# Nanobody substitutions against an ATP-cone domain-containing protein

The target is an ATP-cone domain-containing protein.

Target sequence: MVKFMARQGGLIDFDVNQIIQSIMAAQEAVEMSSFDQALQIAMIVQGKYLHQLVVTPHEIDEEVEDLLMELNPKVARAYITRRVTKLVTQDLQNAAGNQ

Starting nanobody: EVQLVESGGRLVRTGGSLRLSCAASGFTDSIRAMGWFRQAPGKEREVVAAISLSVGKAWHADFVKGRFTISRDNAKNTVYLQMNSLKPEDTAVYYCAAERPSPGGFSFDYWGQGTQVTVSS

In silico complex, binder last:
């Protein structure tokens, strides 16, 4: 079954490797890299949404953040910070209008 | 303790290929994963690829996807990084690292000394 993650304006293929990428980036930001943990979390999230046709980035991020907060709060804070930073950067770019 | 020995780093031309090897020795029974990291001068270290030794799942960072492949030799605690379509921006010291279980959830505790990969124009 092909899963979709909704983004603004469309659907994309669900890719568990993107979840791993996001977790590993947060872990590396605090020098706490763990592939075993990133894979474990990504597989839990994948399993939770296995039978759902559409999954939003917000749903994925919330589940990842909840799991990280239980397992490693320092990594969880880095994950949240990275996500919020991306959103703020995008909002500032949109407000500036590219000029 | 675990000892990691990288080999295979050298000078290659843009578009070339290279295979890195990392052999783990010593007290290796509890290694859960192995991975490749790289660091170019003046840049932060970044994870390139990792493989779970318990379930065999490989993962590659987006910036090398389709070009690099991590693999392992089940008969030995050895992992490889096959590097194809090399670019000058791949120039870095490549480090092998090994992961053991940790109560804190962080685990790449063992590191090799690194092997230099240089990609020329």
């Amino acid at each position: 079954m092909v899963k979709f993650m909704a983004r603004q304006g469309g659907l994309i293929d669900f890719d568990v490797n993107q979840i791993i990428q996001s977790i590993m980036a947060a872990q590396e930001a605090v020098e706490m890299s763990s592939f075993d943990q990133a894979l474990q979390i990504a597989m839990i999230v994948q399993g939770k949404y296995l039978h759902q046709l559409v999954v939003t980035p917000h749903e994925i991020d919330e589940e990842v953040e909840d799991l990280l907060m239980e397992l490693n709060p320092k990594v969880a804070r880095a994950y949240i910070t990275r996500r919020v930073t991306k959103l703020v950067t995008q909002d500032l770019q949109n407000a500036a209008g590219n000029q | 303790e675990v000892q990691l020995v990288e080999s295979g780093g050298r000078l290659v031309r843009t578009g070339g290929s290279l295979r890195l090897s990392c052999a783990a020795s010593g007290f290796t029974d509890s290694i859960r994963a192995m991975g490749w990291f790289r660091q170019a001068p003046g840049k932060e270290r970044e994870v390139v690829a990792a493989i779970s030794l318990s379930v065999g799942k490989a993962w590659h960072a987006d910036f090398v996807k389709g070009r690099f492949t991590i693999s392992r030799d089940n008969a030995k605690n050895t992992v490889y990084l096959q590097m194809n379509s090399l670019k000058p921006e791949d120039t870095a010291v490549y480090y092998c690292a090994a992961e053991r279980p940790s109560p804190g959830g962080f685990s790449f505790d063992y590191w090799g000394q690194g092997t230099q990969v240089t990609v020329s124009s």

Nothing here is measured in a lab: the structures are computed, and each effect is judged from the predicted interface.

## The CDR2 and CDR3 loops

The first mutant combines S52H and K57E in the nanobody's CDR2 with F108I in CDR3. It is predicted to impair binding severely. In the starting design, the binder's S52 rests on target F35, its K57 hydrogen-bonds to target N17 and lies against L39, and its F108 covers target S33, S34 and F35. The mutant has no reliable modelled pose, and the loss cannot be assigned to any one substitution.

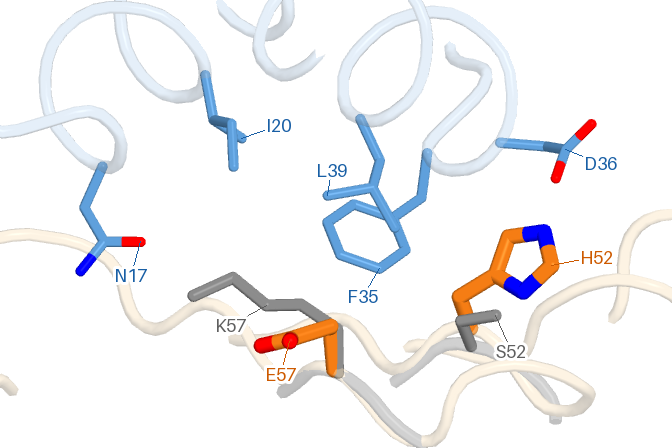
K57E and S52H overlaid on the starting pose near target N17, I20, F35, D36 and L39, with old side chains in gray, new ones in orange and target residues in blue. Here and below, any dashes link polar atoms that lie close in one sampled model; the text follows the consensus of the predictions, so the two can differ.

F108I alone is also predicted to diminish binding sharply. Isoleucine is shorter than phenylalanine and branches next to the backbone, so it may fit poorly where the ring lies across target S33, S34 and F35. The starting design remains the baseline.

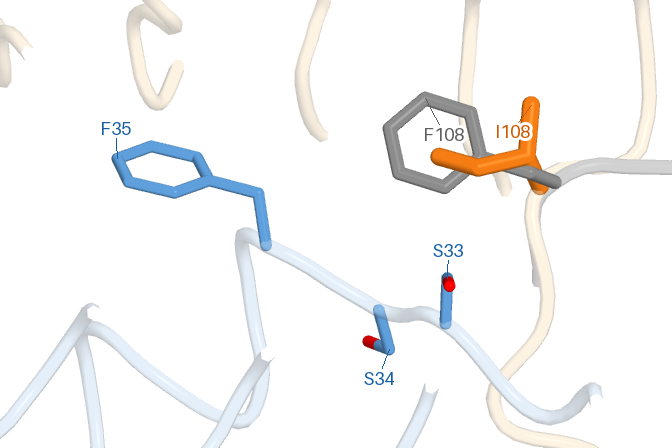
F108I beside target S33, S34 and F35.

I51Y, in CDR2, is predicted to impair binding. The binder's I51 only grazes target F35, and the tyrosine mutant cannot be placed with confidence, so the contacts explain little. This position usually faces into a nanobody's core, where a bulky ring could disturb the loop.

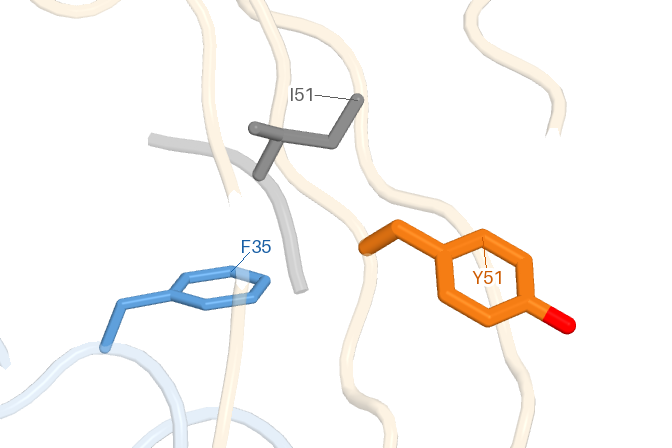
I51Y and target F35.

## Around the target's F35

In CDR1, A33S is predicted to improve binding. Alanine and serine both sit against target F35, and the added hydroxyl makes no new hydrogen bond to the target. The visible difference lies elsewhere: the binder's E99 no longer presses against target D36, another negative residue. Easing that repulsion may help, though the link is indirect. This mutant becomes the baseline.

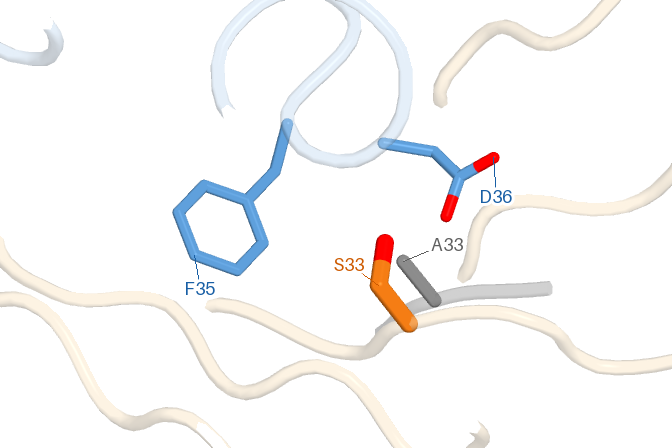
The binder's A33S next to target F35 and D36.

The next mutant adds S54Y and W59F in CDR2 and F108M in CDR3, which together are predicted to boost binding. The binder's S54 brushes target D36, whereas Y54 has no consistent partner. F59 keeps the tryptophan's packing against target N17, I20, Q21, M24 and F35, but lacks the ring NH that bonds to the N17 backbone. M108 retains both the packing and a backbone hydrogen bond with target S33, while letting go of S34 and F35.

Nearby, target N17 gains a hydrogen bond with the backbone of the binder's H60 and loses the one from K57. The gain cannot be credited to a single substitution, and all three pass into the baseline.

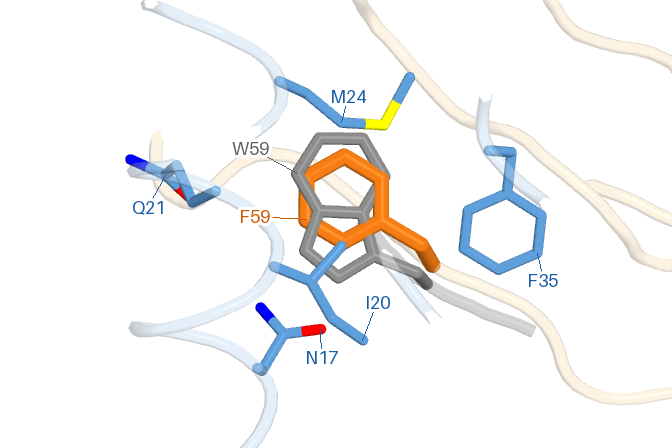
W59F among target N17, I20, Q21, M24 and F35.

With I51L, predicted binding is essentially unchanged. Leucine matches isoleucine in size and hydrophobicity, and it makes the same glancing contact with target F35. Set beside I51Y, this suggests that the position tolerates a change in branching better than a large ring. The baseline keeps I51.

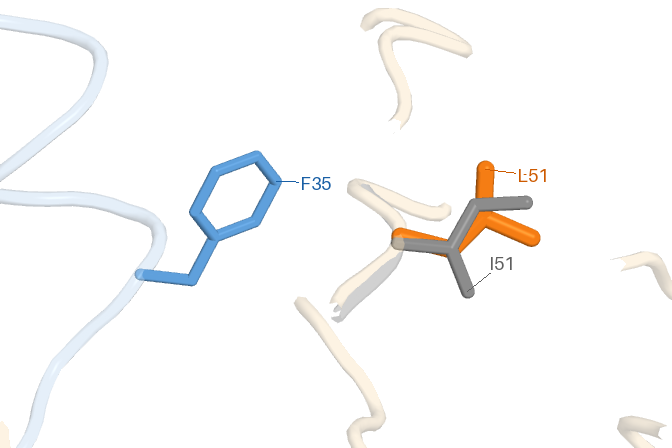
I51L and target F35.

F59V is predicted to diminish binding greatly, and it leaves no dependable pose. In the baseline, the binder's F59 spans target N17, I20, Q21 and M24 along one face of a helix and also reaches F35. Valine is hydrophobic too, but is probably too short to bridge that surface.

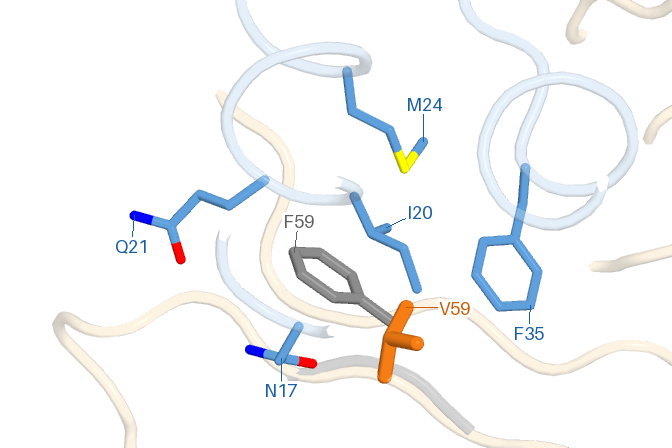
F59V superimposed on the baseline pose, with target N17, I20, Q21, M24 and F35.

Reversing a CDR3 charge with E99K is predicted to impair binding severely. The binder's E99 touches and hydrogen-bonds to target S34, and also bonds to the backbone of F35 and D36, where a helix begins. A carboxylate suits the exposed NH groups at such a helix end.

In this baseline E99 is again close to the negative charge of target D36, which might seem to favor lysine. But lysine's side chain cannot accept those hydrogen bonds, and the mutant has no trustworthy pose. The bonds apparently matter more than the repulsion.

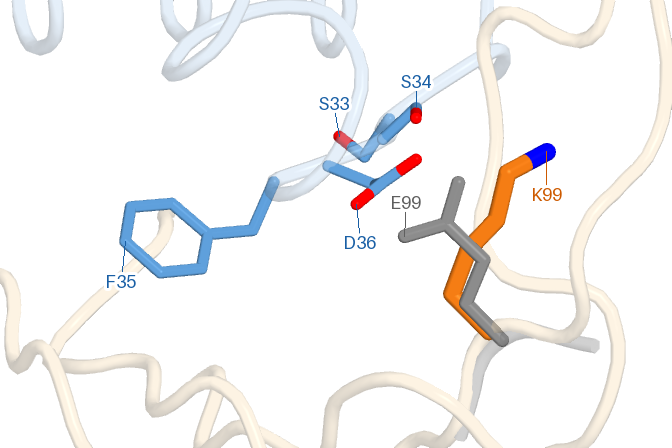
E99K overlaid on the baseline pose beside target S33, S34, F35 and D36.

Back in CDR2, S52V is predicted to diminish binding steeply. The binder's serine lies against target F35, and valine brings a branched, nonpolar side chain to that spot. Crowding or loss of the hydroxyl could be responsible, but the mutant's placement is too uncertain to tell.

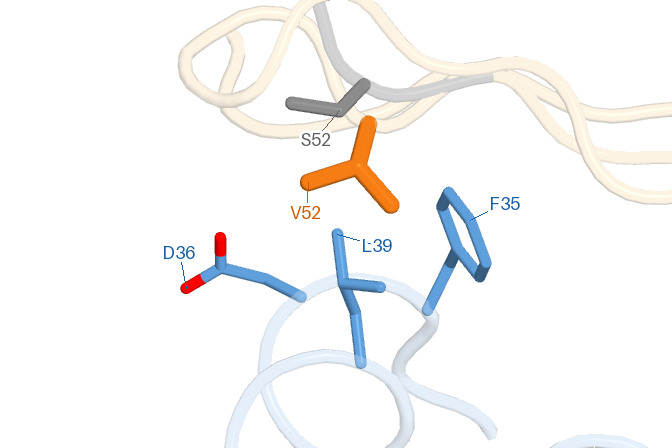
S52V placed on the baseline pose near target F35, D36 and L39.

Another mutant pairs A50L and F59L in CDR2 with F106K in CDR3, and the set is predicted to impair binding heavily. The binder's A50 contacts target F35, and L50 reaches M24 as well. L59 loses target M24 but keeps the ring's other partners. F106 skims target S34, D36 and Q37, whereas K106 skims M32.

Target N17 also regains its bond to the binder's K57 and loses the one to H60. Shifting bulk from position 59 to position 50 may spoil the fit, but these modest contact changes neither explain so large a drop nor single out a cause.

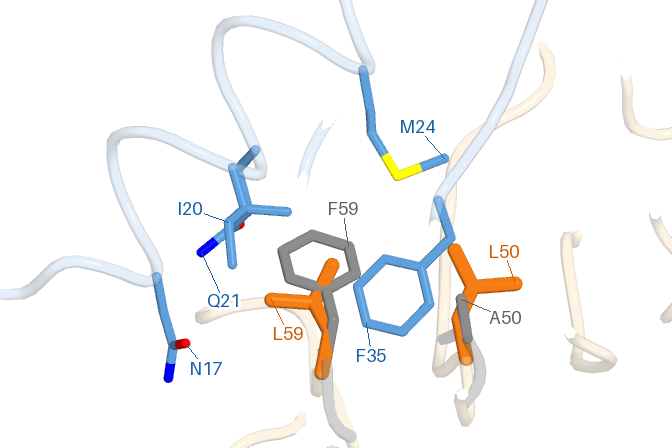
F59L and A50L with target N17, I20, Q21, M24 and F35.

## The target's S33 loop and the helix before it

M108I is predicted to diminish binding drastically. The binder's M108 lies against target S33, with their backbones hydrogen-bonded, and the isoleucine mutant finds no convincing pose. Isoleucine fares poorly here whether it replaces phenylalanine or methionine. Both of those are unbranched at the first side-chain carbon, so a branch there may obstruct the close approach of the backbones.

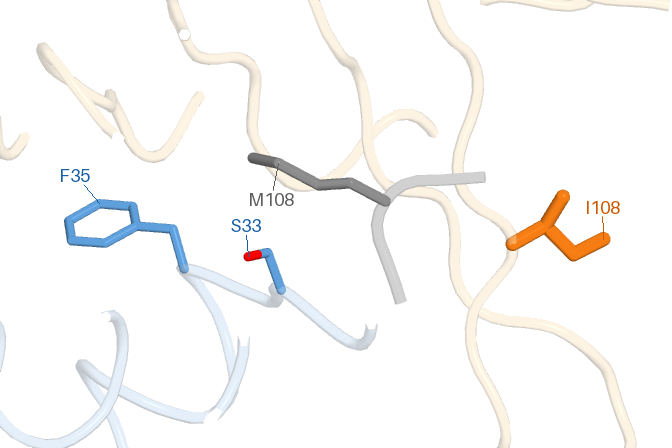
M108I superimposed on the baseline pose beside target S33 and F35.

An aspartate at binder position 59, F59D, is predicted to impair binding severely. No reliable complex emerges to compare with the baseline, but the likely problem is twofold. The substitution removes the ring's broad coverage of the helix, as valine does, and puts a charge next to the target's hydrophobic I20, M24 and F35.

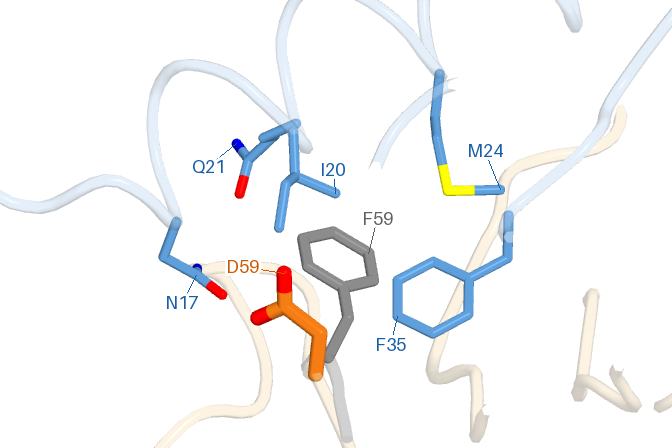
F59D overlaid on the baseline pose among target N17, I20, Q21, M24 and F35.

M108H is predicted to diminish binding by a wide margin, with no settled pose. Histidine lacks isoleucine's early branch, and phenylalanine shows that a ring can fit here. Its polarity may instead make it a poor replacement for methionine against target S33. The baseline keeps M108.

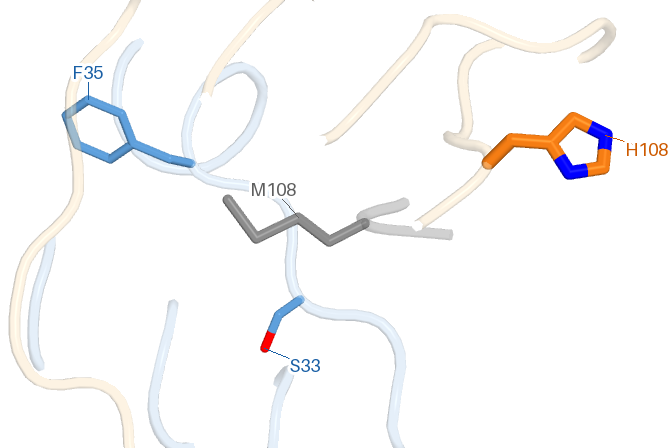
M108H placed on the baseline pose near target S33 and F35.

## The target's N17 and the helix from F35 to L39

K57Y, in CDR2, is predicted to boost binding. The baseline's lysine leans on target L39. Tyrosine keeps that contact and adds a hydrogen bond to target N17, so a ring with a polar tip plausibly suits this mixed patch.

Other contacts shift too. Target M24 now meets the binder's framework residue F37 instead of F59, the binder's E44 forms a salt bridge with target R82, and the H60 backbone bond to N17 disappears. The benefit may therefore extend beyond the tyrosine itself. K57Y joins the baseline.

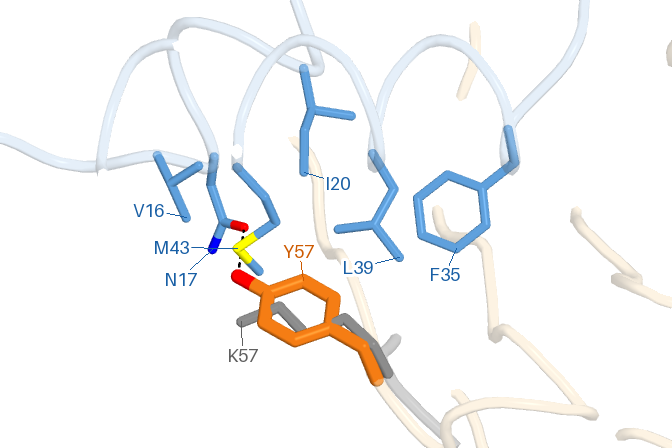
K57Y with target V16, N17, I20, F35, L39 and M43.

On its own, S52H is predicted to impair binding greatly. The binder's S52 now makes only light contact with target F35 and L39, yet the histidine mutant cannot be docked with confidence. Together with S52V, this suggests that there is little spare room, however light the contact looks.

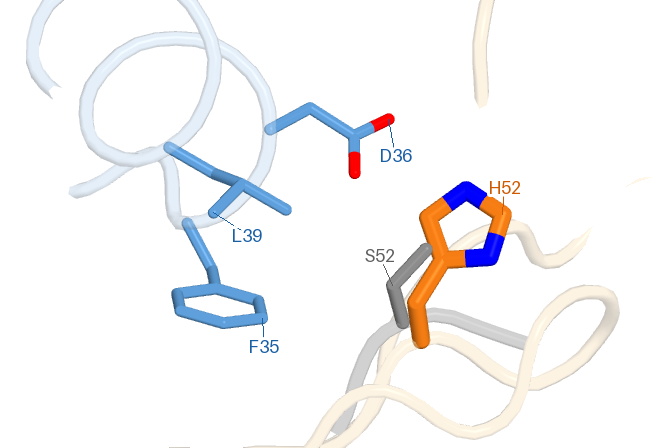
S52H overlaid on the baseline pose near target F35, D36 and L39.

In the binder's CDR1, S33L is predicted to diminish binding sharply. Serine nestles against target F35, as alanine does in the starting design, while leucine yields no credible pose. The larger side chain probably crowds the target's ring, and the baseline keeps its serine.

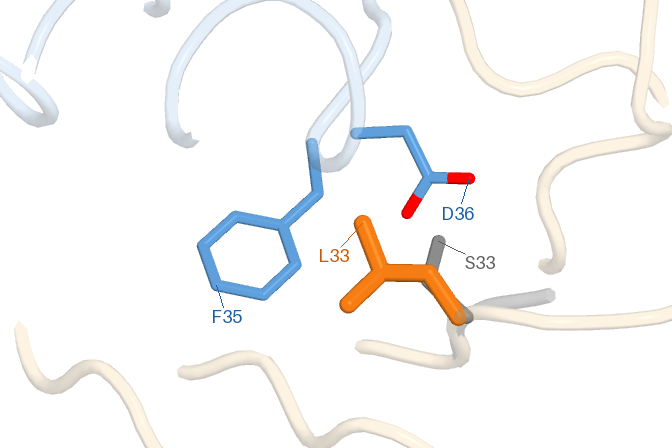
The binder's S33L superimposed on the baseline pose beside target F35 and D36.

## The interface as a whole

The best design in the series carries A33S, S54Y, K57Y, W59F and F108M. Together they are predicted to improve binding greatly over the start, and the modelled interface is moderately confident.

Final nanobody: EVQLVESGGRLVRTGGSLRLSCAASGFTDSIRSMGWFRQAPGKEREVVAAISLYVGYAFHADFVKGRFTISRDNAKNTVYLQMNSLKPEDTAVYYCAAERPSPGGFSMDYWGQGTQVTVSS

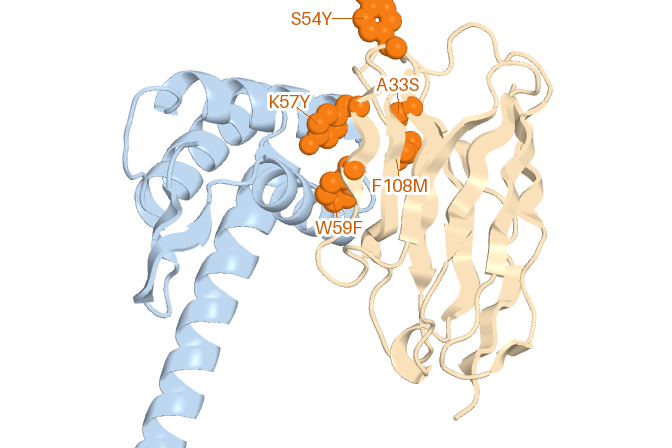
The final complex, with the target in pale blue, the binder in pale orange and side chains that differ from the start as orange spheres.

The predictions favor a binder that leaves room for the target's F35, with small residues around it: serine at binder positions 33 and 52, and alanine at 50, although 50 is varied only in combination. Along the target helix from N17 to M24, they favor an aromatic ring at binder position 59, with tyrosine at 57 linking target N17 and L39.

In CDR3, the preferred residues are glutamate at 99, to accept hydrogen bonds from the target's backbone, and methionine or phenylalanine at 108, against target S33. The binder's framework adds packing through F37 and V47, plus salt bridges from E44 to target R82 and from R45 to target E28, though no mutant tests these.

The predictions argue against larger side chains at binder positions 33 and 52, tyrosine at 51, a short or acidic residue at 59, lysine at 99, and isoleucine or histidine at 108.